# Reading a minibinder interface, mutant by mutant

The target is a Zn-ribbon domain-containing OB-fold protein from a Caldilineae bacterium, or possibly one domain of it: MSPHSFTHAEYLAHLQNHVLAASRCQNCGELYLPPRPLCRRCFAQDMRWEELSGRGELVAFTVVHIVPSAMLEAGYDQDRPYVSGLVRLEEGPTISALITGVDAHHPETIRVGSQVRVVFPRGDQDPGPAPLVFEVVSES

The starting design is an 83-residue minibinder: GRIYIDIRASEEFPDDLIFAVQLVALDVLERLRRGEINADEAEREFRRAFRPFEEEYNFRFEITDGPPDKDGYITMKLVLKRR

Predicted starting complex, target first:
């Protein structure tokens, strides 16, 4: 295994190919996202990319408002808020992501415990450094 | 109960600062949810975690509790202002 493997760039390339990938230690089975080239549990270097299901649970969230300074001083919110959250993947790791499929203007309607799934970049759009996105699914 | 954090910042702050603030907030929320810390400990954790950012980016945090909604869902408001 090369010290240049399991990089952030490789992780992003997987996302661009519609794969949420993590590194799995082949010696002890520990799973890492962000990916790691060296297992932190047993120190083995035998790591492999593993495709994750892209499903998880929303365990915490924040609502973020970016507003002009004058409006902030007055307590007004004239911007479109967005939701950022922690997702516990069904494979175990917890990761932060942008959360869609929710109404950021009515955060009381957003439920911790909601099931979420990864949303991959569209092929006809510049992926850029866009954050990882999960959407709340409507089924129970 | 159920709690979330409402983060408010002026548009002049860089996106990577806002990203860092939300990651701290999410970490504290998860630890609070798991019972690893209580509400007083959560506020102290926020103060400690945000201090390096306040120094580096020359701003301050204001932390207030929001009113409970009609379903009893409580907010905590973090406001970032230029010092």
């Amino acid at each position: 295994m090369s010290p240049h493997s399991f990089t952030h760039a490789e992780y992003l390339a997987h996302l661009q190919n519609h794969v949420l990938a993590a590194s799995r230690c082949q010696n002890c089975g520990e799973l890492y996202l962000p990916p790691r080239p060296l297992c932190r549990r047993c120190f083995a270097q035998d790591m492999r990319w593993e495709e994750l299901s892209g499903r998880g649970e929303l365990v915490a969230f924040t609502v973020v408002h970016i507003v002009p300074s004058a409006m902030l001083e007055a307590g007004y919110d004239q911007d479109r808020p967005y939701v950022s959250g922690l997702v516990r993947l069904e494979e175990g790791p917890t990761i932060s992501a942008l959360i869609t499929g929710v109404d950021a203007h009515h955060p009381e309607t957003i439920r911790v415990g909601s099931q979420v799934r990864v949303v991959f970049p569209r092929g006809d759009q510049d992926p850029g450094p866009a954050p990882l996105v999960f959407e709340v699914v409507s089924e129970s | 109960g159920r709690i979330y954090i409402d983060i408010r910042a002026s548009e002049e702050f860089p996106d990577d600062l806002i990203f860092a603030v939300q990651l701290v907030a999410l970490d504290v929320l998860e630890r609070l949810r798991r019972g690893e810390i209580n509400a007083d400990e959560a506020e102290r954790e926020f103060r400690r975690a945000f201090r390096p950012f306040e120094e580096e980016y020359n701003f301050r945090f204001e932390i207030t509790d929001g009113p409970p909604d009609k379903d009893g869902y409580i907010t905590m408001k973090l406001v970032l202002k230029r010092r």

The site includes the target's strand from Val59 to Val64, the loop and short helix that follow, and neighbouring strand residues such as Ser84, Leu86 and Arg88. The binder meets it mainly with its first strand and first helix.

All structures and binding outcomes here come from computation, and none has been measured. Every mutation is in the binder. Each mutant is built on and compared with the reference, the best design so far, beginning with the starting design.

## 1. Leu26Phe

Problem: What does Leu26Phe do in the first helix?

Solution: Predicted affinity falls sharply, and the reference stays. Leu26 nestles against target Ala60, Phe61, Thr62, Ser84, Gly85 and Leu86. With phenylalanine, the model cannot place the binder reliably. A rigid ring is probably too bulky for this spot.

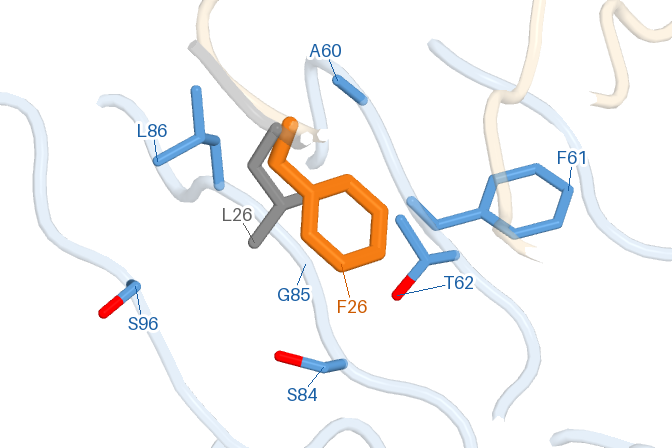
Leu26Phe overlaid on the reference pose near target Ala60, Thr62 and Leu86, with the old side chain gray, the new one orange and target residues blue. In every panel, a dashed line is a polar contact in that particular model; a bond that most other predictions lack is treated as absent in the text.

## 2. Tyr4Leu and Ala9Ser

Problem: How does the binder fare with Tyr4Leu in the first strand and Ala9Ser just beyond it?

Solution: It is a poorer predicted binder, so neither mutation is kept. Leu4 retains tyrosine's contacts with target Phe61 and Pro107 but not Val63. Ser9 touches target Ile66 but lacks alanine's backbone hydrogen bonds to target His65 and Val67. Either loss could loosen the strand.

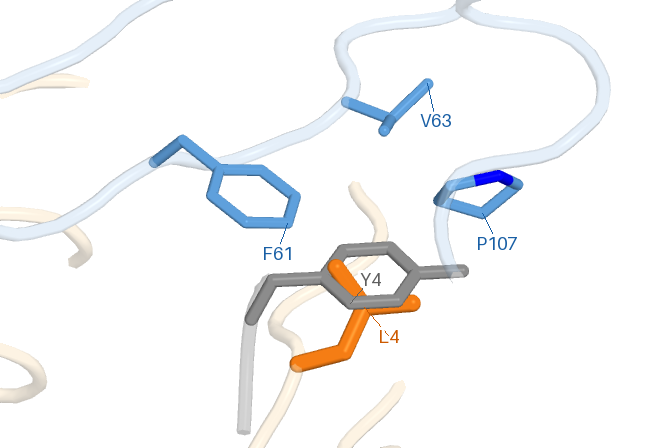
Tyr4Leu beside target Phe61, Val63 and Pro107.

## 3. Ile5Val and Asp6Glu

Problem: What happens with Ile5Val and Asp6Glu, neighbours in the first strand?

Solution: The mutant is more likely to bind, by the model, and becomes the reference. Val5 keeps the backbone hydrogen bond to target Val63 and adds packing against target Thr62. Glu6 rests against target His65, where aspartate made a hydrogen bond. Elsewhere, binder Asp15 gains a bond to the backbone of target Ala70. Valine may fit the paired strands better, but the credit cannot be divided.

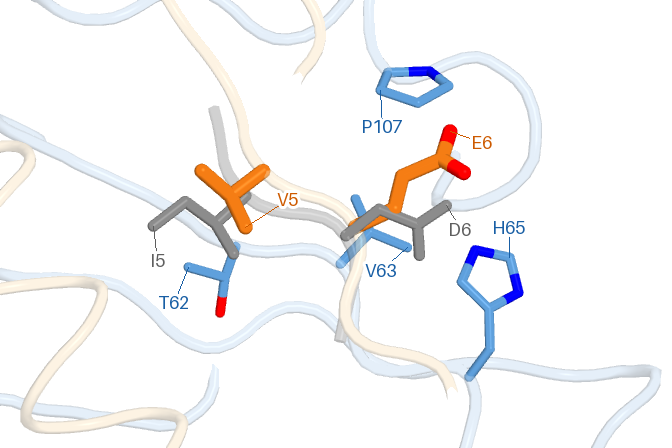
Ile5Val and Asp6Glu with target Thr62, Val63 and His65.

## 4. Val5Ile and Glu30Arg

Problem: Does Val5Ile help or hurt alongside Glu30Arg in the first helix?

Solution: The pair is expected to hurt badly and is dropped. Ile5 makes the same contacts as valine. Arg30 keeps glutamate's contact with target Leu86 but loses target Val59, and binder Arg33 loses its bond to that valine's backbone. Another positive charge near target Arg88 is a plausible cause, though it is not tested alone.

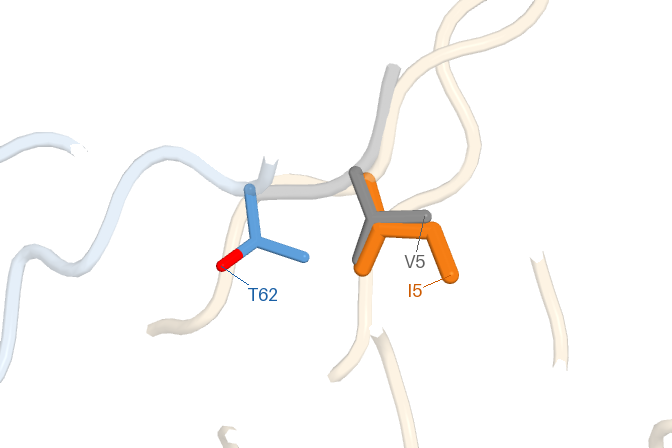
Val5Ile next to target Thr62.

## 5. Gly1Asn and Arg33Asn

Problem: What comes of Gly1Asn at the N-terminus and Arg33Asn late in the first helix?

Solution: Predicted affinity rises, and both mutations enter the reference. Position 1 makes no lasting contact either way. Asn33 preserves the hydrogen bond to the backbone of target Val59, trades packing on that residue for target Val112, and removes a positive charge near target Arg88. Less repulsion is a likely explanation, although Asn1 may contribute.

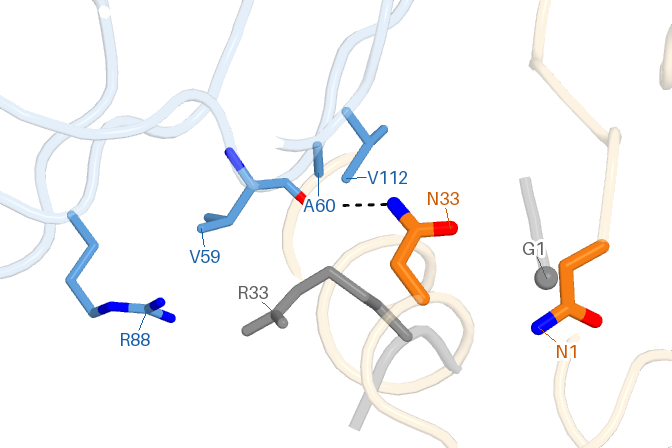
Arg33Asn, made together with Gly1Asn, near target Val59, Arg88 and Val112.

## 6. Tyr4Gln

Problem: How does Tyr4Gln, a polar replacement for a ring, compare?

Solution: The two designs are about level by the score, so Tyr4 stays. Tyrosine lies against target Phe61, Pro107 and Glu108. Glutamine keeps Pro107, gives up Phe61 and hydrogen-bonds to the backbone of Glu108. The polar contact may offset the lost packing.

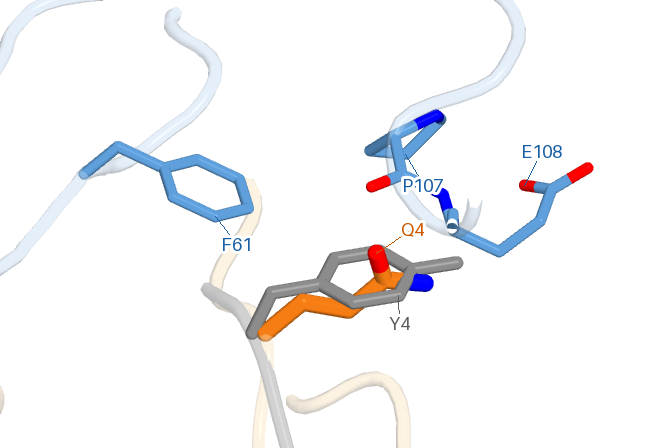
Tyr4Gln with target Phe61, Pro107 and Glu108.

## 7. Ile7Leu and Tyr73His

Problem: What is the effect of Ile7Leu in the first strand with Tyr73His in a distant loop?

Solution: This mutant is inferior by the score and is set aside. Leu7 keeps isoleucine's backbone bonds and its packing on target Thr62 and Val64, and adds target Ile66. His73 loses tyrosine's hydrogen bond to target Arg111. That loss could be responsible, as could leucine's weaker preference for strands.

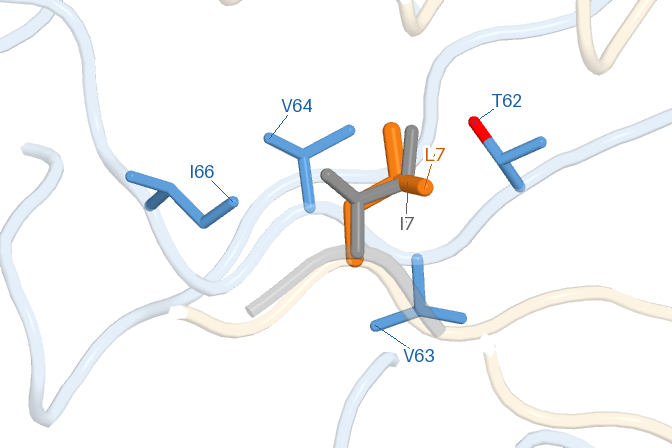
Ile7Leu among target Thr62, Val64 and Ile66.

## 8. Ile18Gln and Leu29Phe

Problem: How does the first helix respond to Ile18Gln and Leu29Phe?

Solution: The design is far less likely to bind, by the model, and the reference stands. No dependable pose emerges. Ile18 normally covers target Ile66 and Pro68, a nonpolar patch that glutamine should suit poorly. Leu29 only grazes target Ala60, Phe61 and Thr62, and a ring there might also disturb the fit.

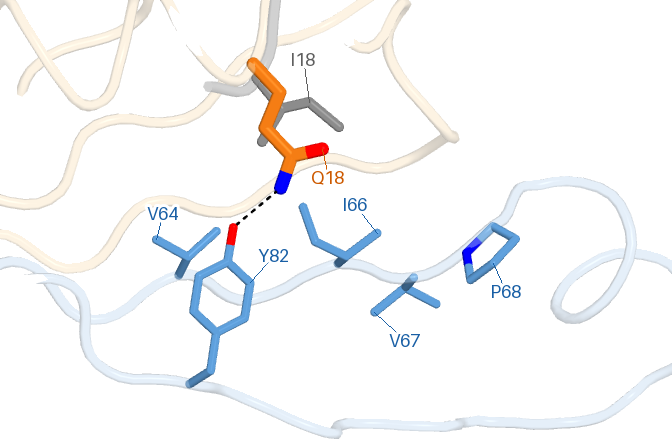
Ile18Gln near target Val64, Ile66 and Pro68.

## 9. Ile7Phe and Leu26Pro

Problem: What follows from combining Ile7Phe with Leu26Pro?

Solution: The result is a much poorer predicted binder, and both are discarded. The model finds no convincing arrangement for the complex. Proline tends to break helices and cannot reproduce leucine's packing from target Ala60 across to Leu86. Phe7 may also crowd target Thr62 and Val64, where isoleucine fits.

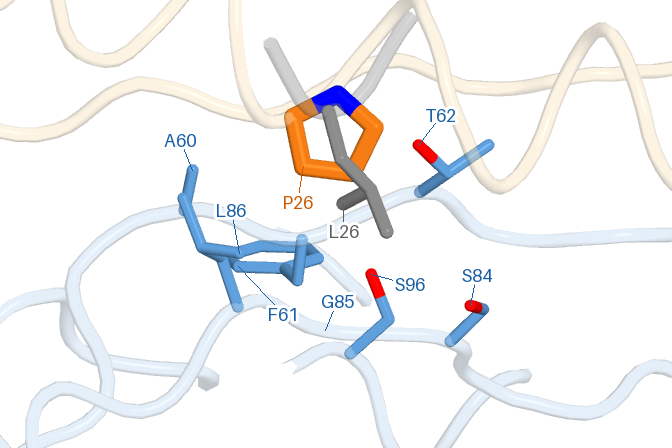
Leu26Pro with target Ala60, Thr62, Ser84 and Leu86.

## 10. Ala9Gly

Problem: What does Ala9Gly, the removal of one methyl group, do to the loop after the first strand?

Solution: It is expected to help, and this mutant becomes the reference. Alanine presses on target Ile66, whereas glycine hardly reaches it. Binder Ile7 now packs on Ile66 in place of a backbone bond to it, binder Val5 gains a hydrogen bond to target Thr62, and binder Phe19 reaches target Ala70. Binder Glu6 loses contact with target His65. Glycine's flexibility may let the strand and helix settle more comfortably.

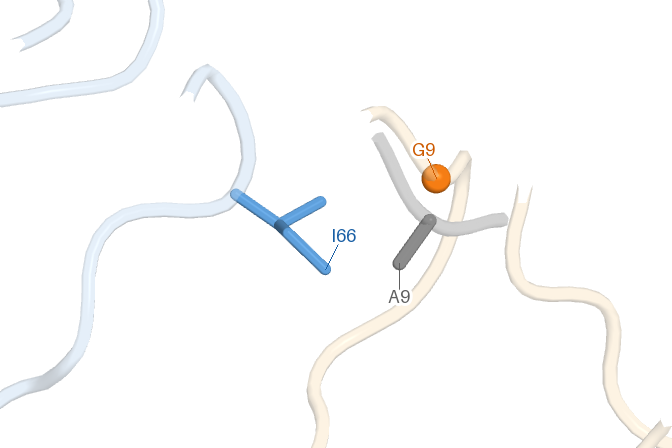
Ala9Gly beside target Ile66.

## 11. Ser10Thr

Problem: Does Ser10Thr, in the same loop, make a difference?

Solution: Predicted affinity is essentially unchanged, and Ser10 remains. Neither side chain holds a contact with the target, which probably explains the indifference. Binder Gln22 loses its packing on target Tyr82 at no evident cost.

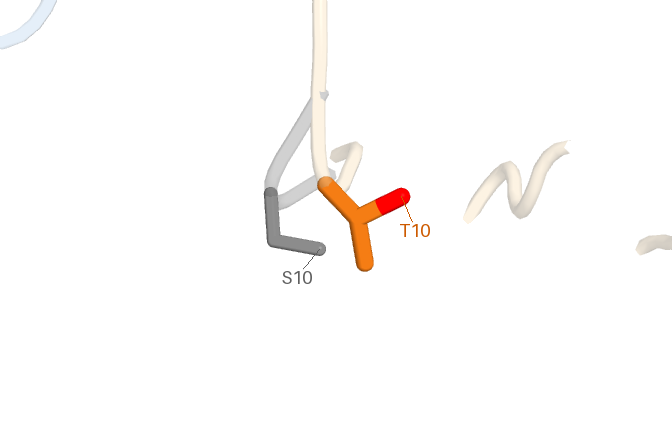
Ser10Thr, with no target residue near enough to draw.

## 12. Leu26Trp

Problem: How does the first helix fare with Leu26Trp?

Solution: The mutant is greatly inferior by the score, so leucine stays. Tryptophan leaves leucine's seat over target Ala60, Phe61, Thr62, Ser84 and Gly85, and lies instead on target Val59, Leu86, Arg88 and Thr94. Binder Asp15 and Phe19 both lose target Ala70. As with phenylalanine, the ring seems too large for the original seat, and here it appears to shift the helix.

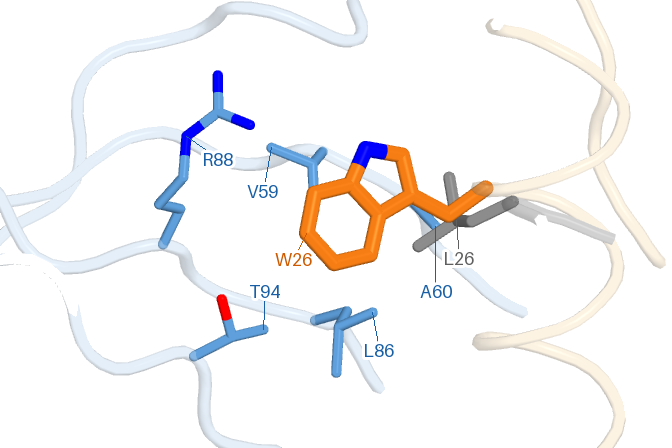
Leu26Trp, with the old binder overlaid on the new pose, near target Val59, Leu86, Arg88 and Thr94.

## 13. Phe19Ile

Problem: What happens early in the first helix with Phe19Ile?

Solution: Predicted affinity falls, and the mutation is not kept. Phe19 spreads over target Pro68, Ala70 and Met71, while isoleucine makes no sustained contact. Binder Asp15 also loses its bond to the backbone of target Ala70. The shorter, branched side chain apparently cannot span the gap.

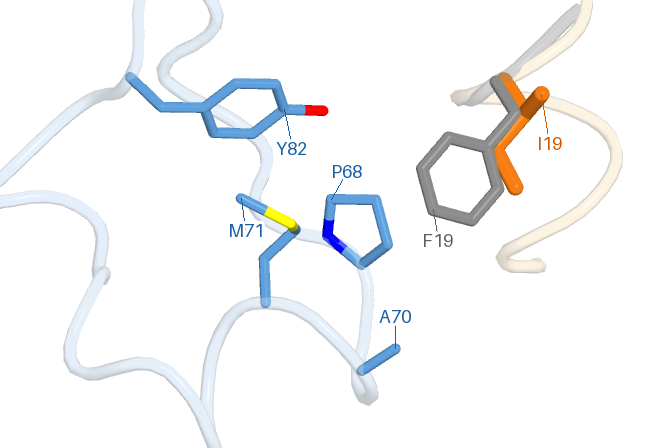
Phe19Ile facing target Pro68, Ala70 and Met71.

## 14. Leu29Tyr and Glu30Phe

Problem: What do two adjacent rings, Leu29Tyr and Glu30Phe, bring?

Solution: Together they are expected to hurt, leaving the reference in place. Tyr29 turns leucine's glancing contact into packing on target Ala60, Phe61 and Val112. Phe30 still touches target Val59 and Leu86 but cannot make glutamate's salt bridge to target Arg88. Binder Asn33 loses target Val59 and Val112. The added packing seems not to repay these losses.

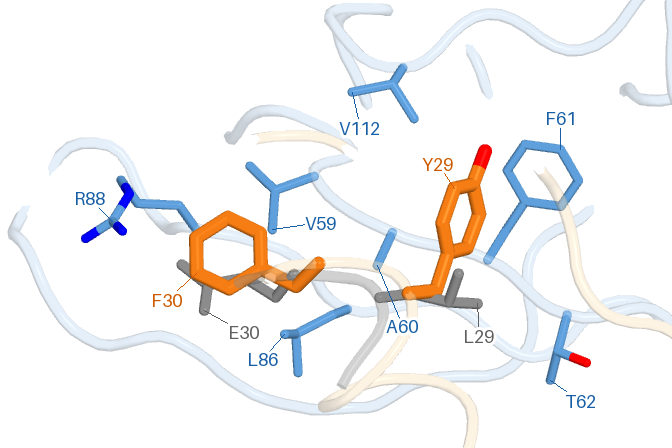
Leu29Tyr and Glu30Phe near target Val59, Phe61, Arg88 and Val112.

## 15. Asp15Leu and Glu30Ile

Problem: What if two acids in the first helix turn nonpolar, through Asp15Leu and Glu30Ile?

Solution: By the model, binding becomes far less likely, and neither is carried forward. The binder has no reliable pose. Asp15 normally hydrogen-bonds to target Ser69 and to the backbone of Ser69 and Ala70, which a leucine side chain cannot do. Ile30 cannot form the salt bridge to target Arg88. Either or both could be responsible.

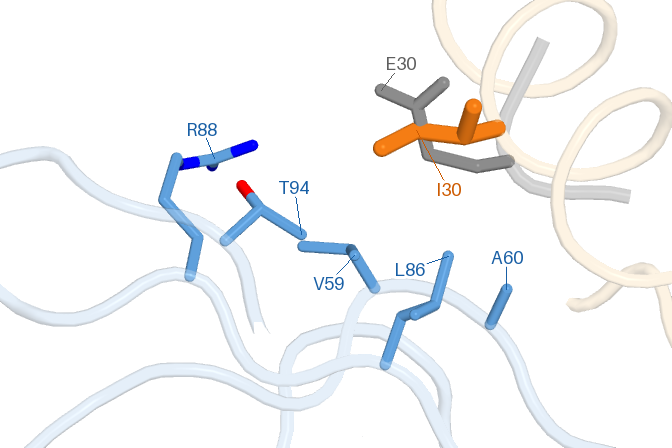
Glu30Ile near target Val59, Leu86 and Arg88.

## 16. Phe19Tyr and Glu55Arg

Problem: How do Phe19Tyr and Glu55Arg, the latter in the second helix, work out?

Solution: The mutant is about as likely to bind, by the model, so the reference is retained. Tyr19 keeps target Pro68 but lets go of Ala70 and Met71. Position 55 stays clear of the target with either charge. A ring on Pro68 may be what matters most at position 19.

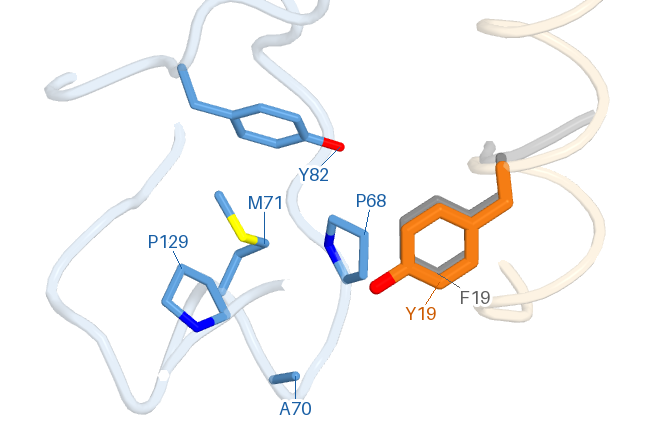
Phe19Tyr with target Pro68, Ala70 and Met71.

## 17. Phe19Trp and Glu30Leu

Problem: Where do Phe19Trp and Glu30Leu leave the design?

Solution: Predicted affinity holds roughly steady, and neither is adopted. Trp19 keeps target Pro68 and Met71 but not Ala70. Leu30 keeps target Val59 and Leu86 without the salt bridge to Arg88. Unless tryptophan is masking a cost, that bridge is dispensable, which points toward Asp15Leu as the larger problem in mutant 15.

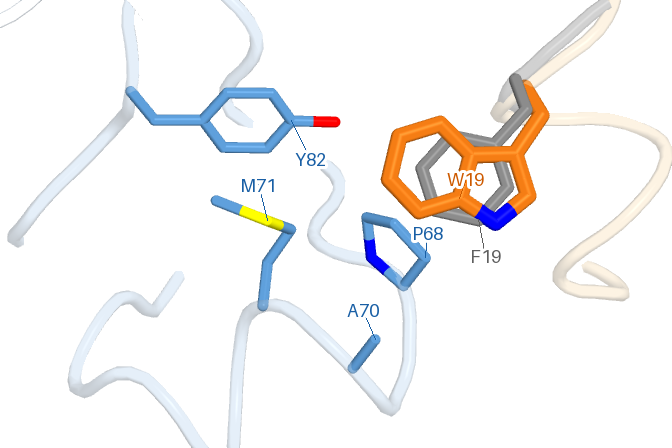
Phe19Trp with target Pro68, Ala70 and Met71.

## What this target wants

The best design is mutant 10, which carries Gly1Asn, Ile5Val, Asp6Glu, Ala9Gly and Arg33Asn: NRIYVEIRGSEEFPDDLIFAVQLVALDVLERLNRGEINADEAEREFRRAFRPFEEEYNFRFEITDGPPDKDGYITMKLVLKRR

It is a far better predicted binder than the starting design, and its interface is modelled with confidence.

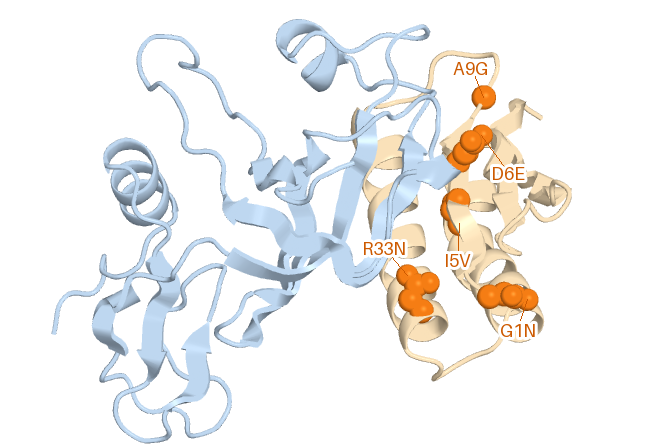
The final complex, with the target pale blue, the binder pale orange and side chains that differ from the start as orange spheres.

The predictions favor a binder strand that pairs backbone to backbone with target Val63 and His65. Branched Val5 and Ile7 pack alongside it, and flexible Gly9 follows. Position 4, over target Pro107, accepts tyrosine or glutamine.

In the binder's first helix, they favor leucine at 26, against target Ala60, Thr62 and Ser84, and an aromatic ring at 19, over target Pro68. Nonpolar Ile18 on target Ile66 and hydrogen-bonding Asp15 at target Ser69 also look worth keeping, though each is changed only alongside another mutation. Near target Arg88, glutamate or perhaps leucine suits binder position 30, and neutral asparagine suits 33.

They disfavor rings or proline at binder position 26 and isoleucine at 19. On the less certain evidence of paired mutations, they also argue against rings at 7 and 29 and against positive charge facing target Arg88.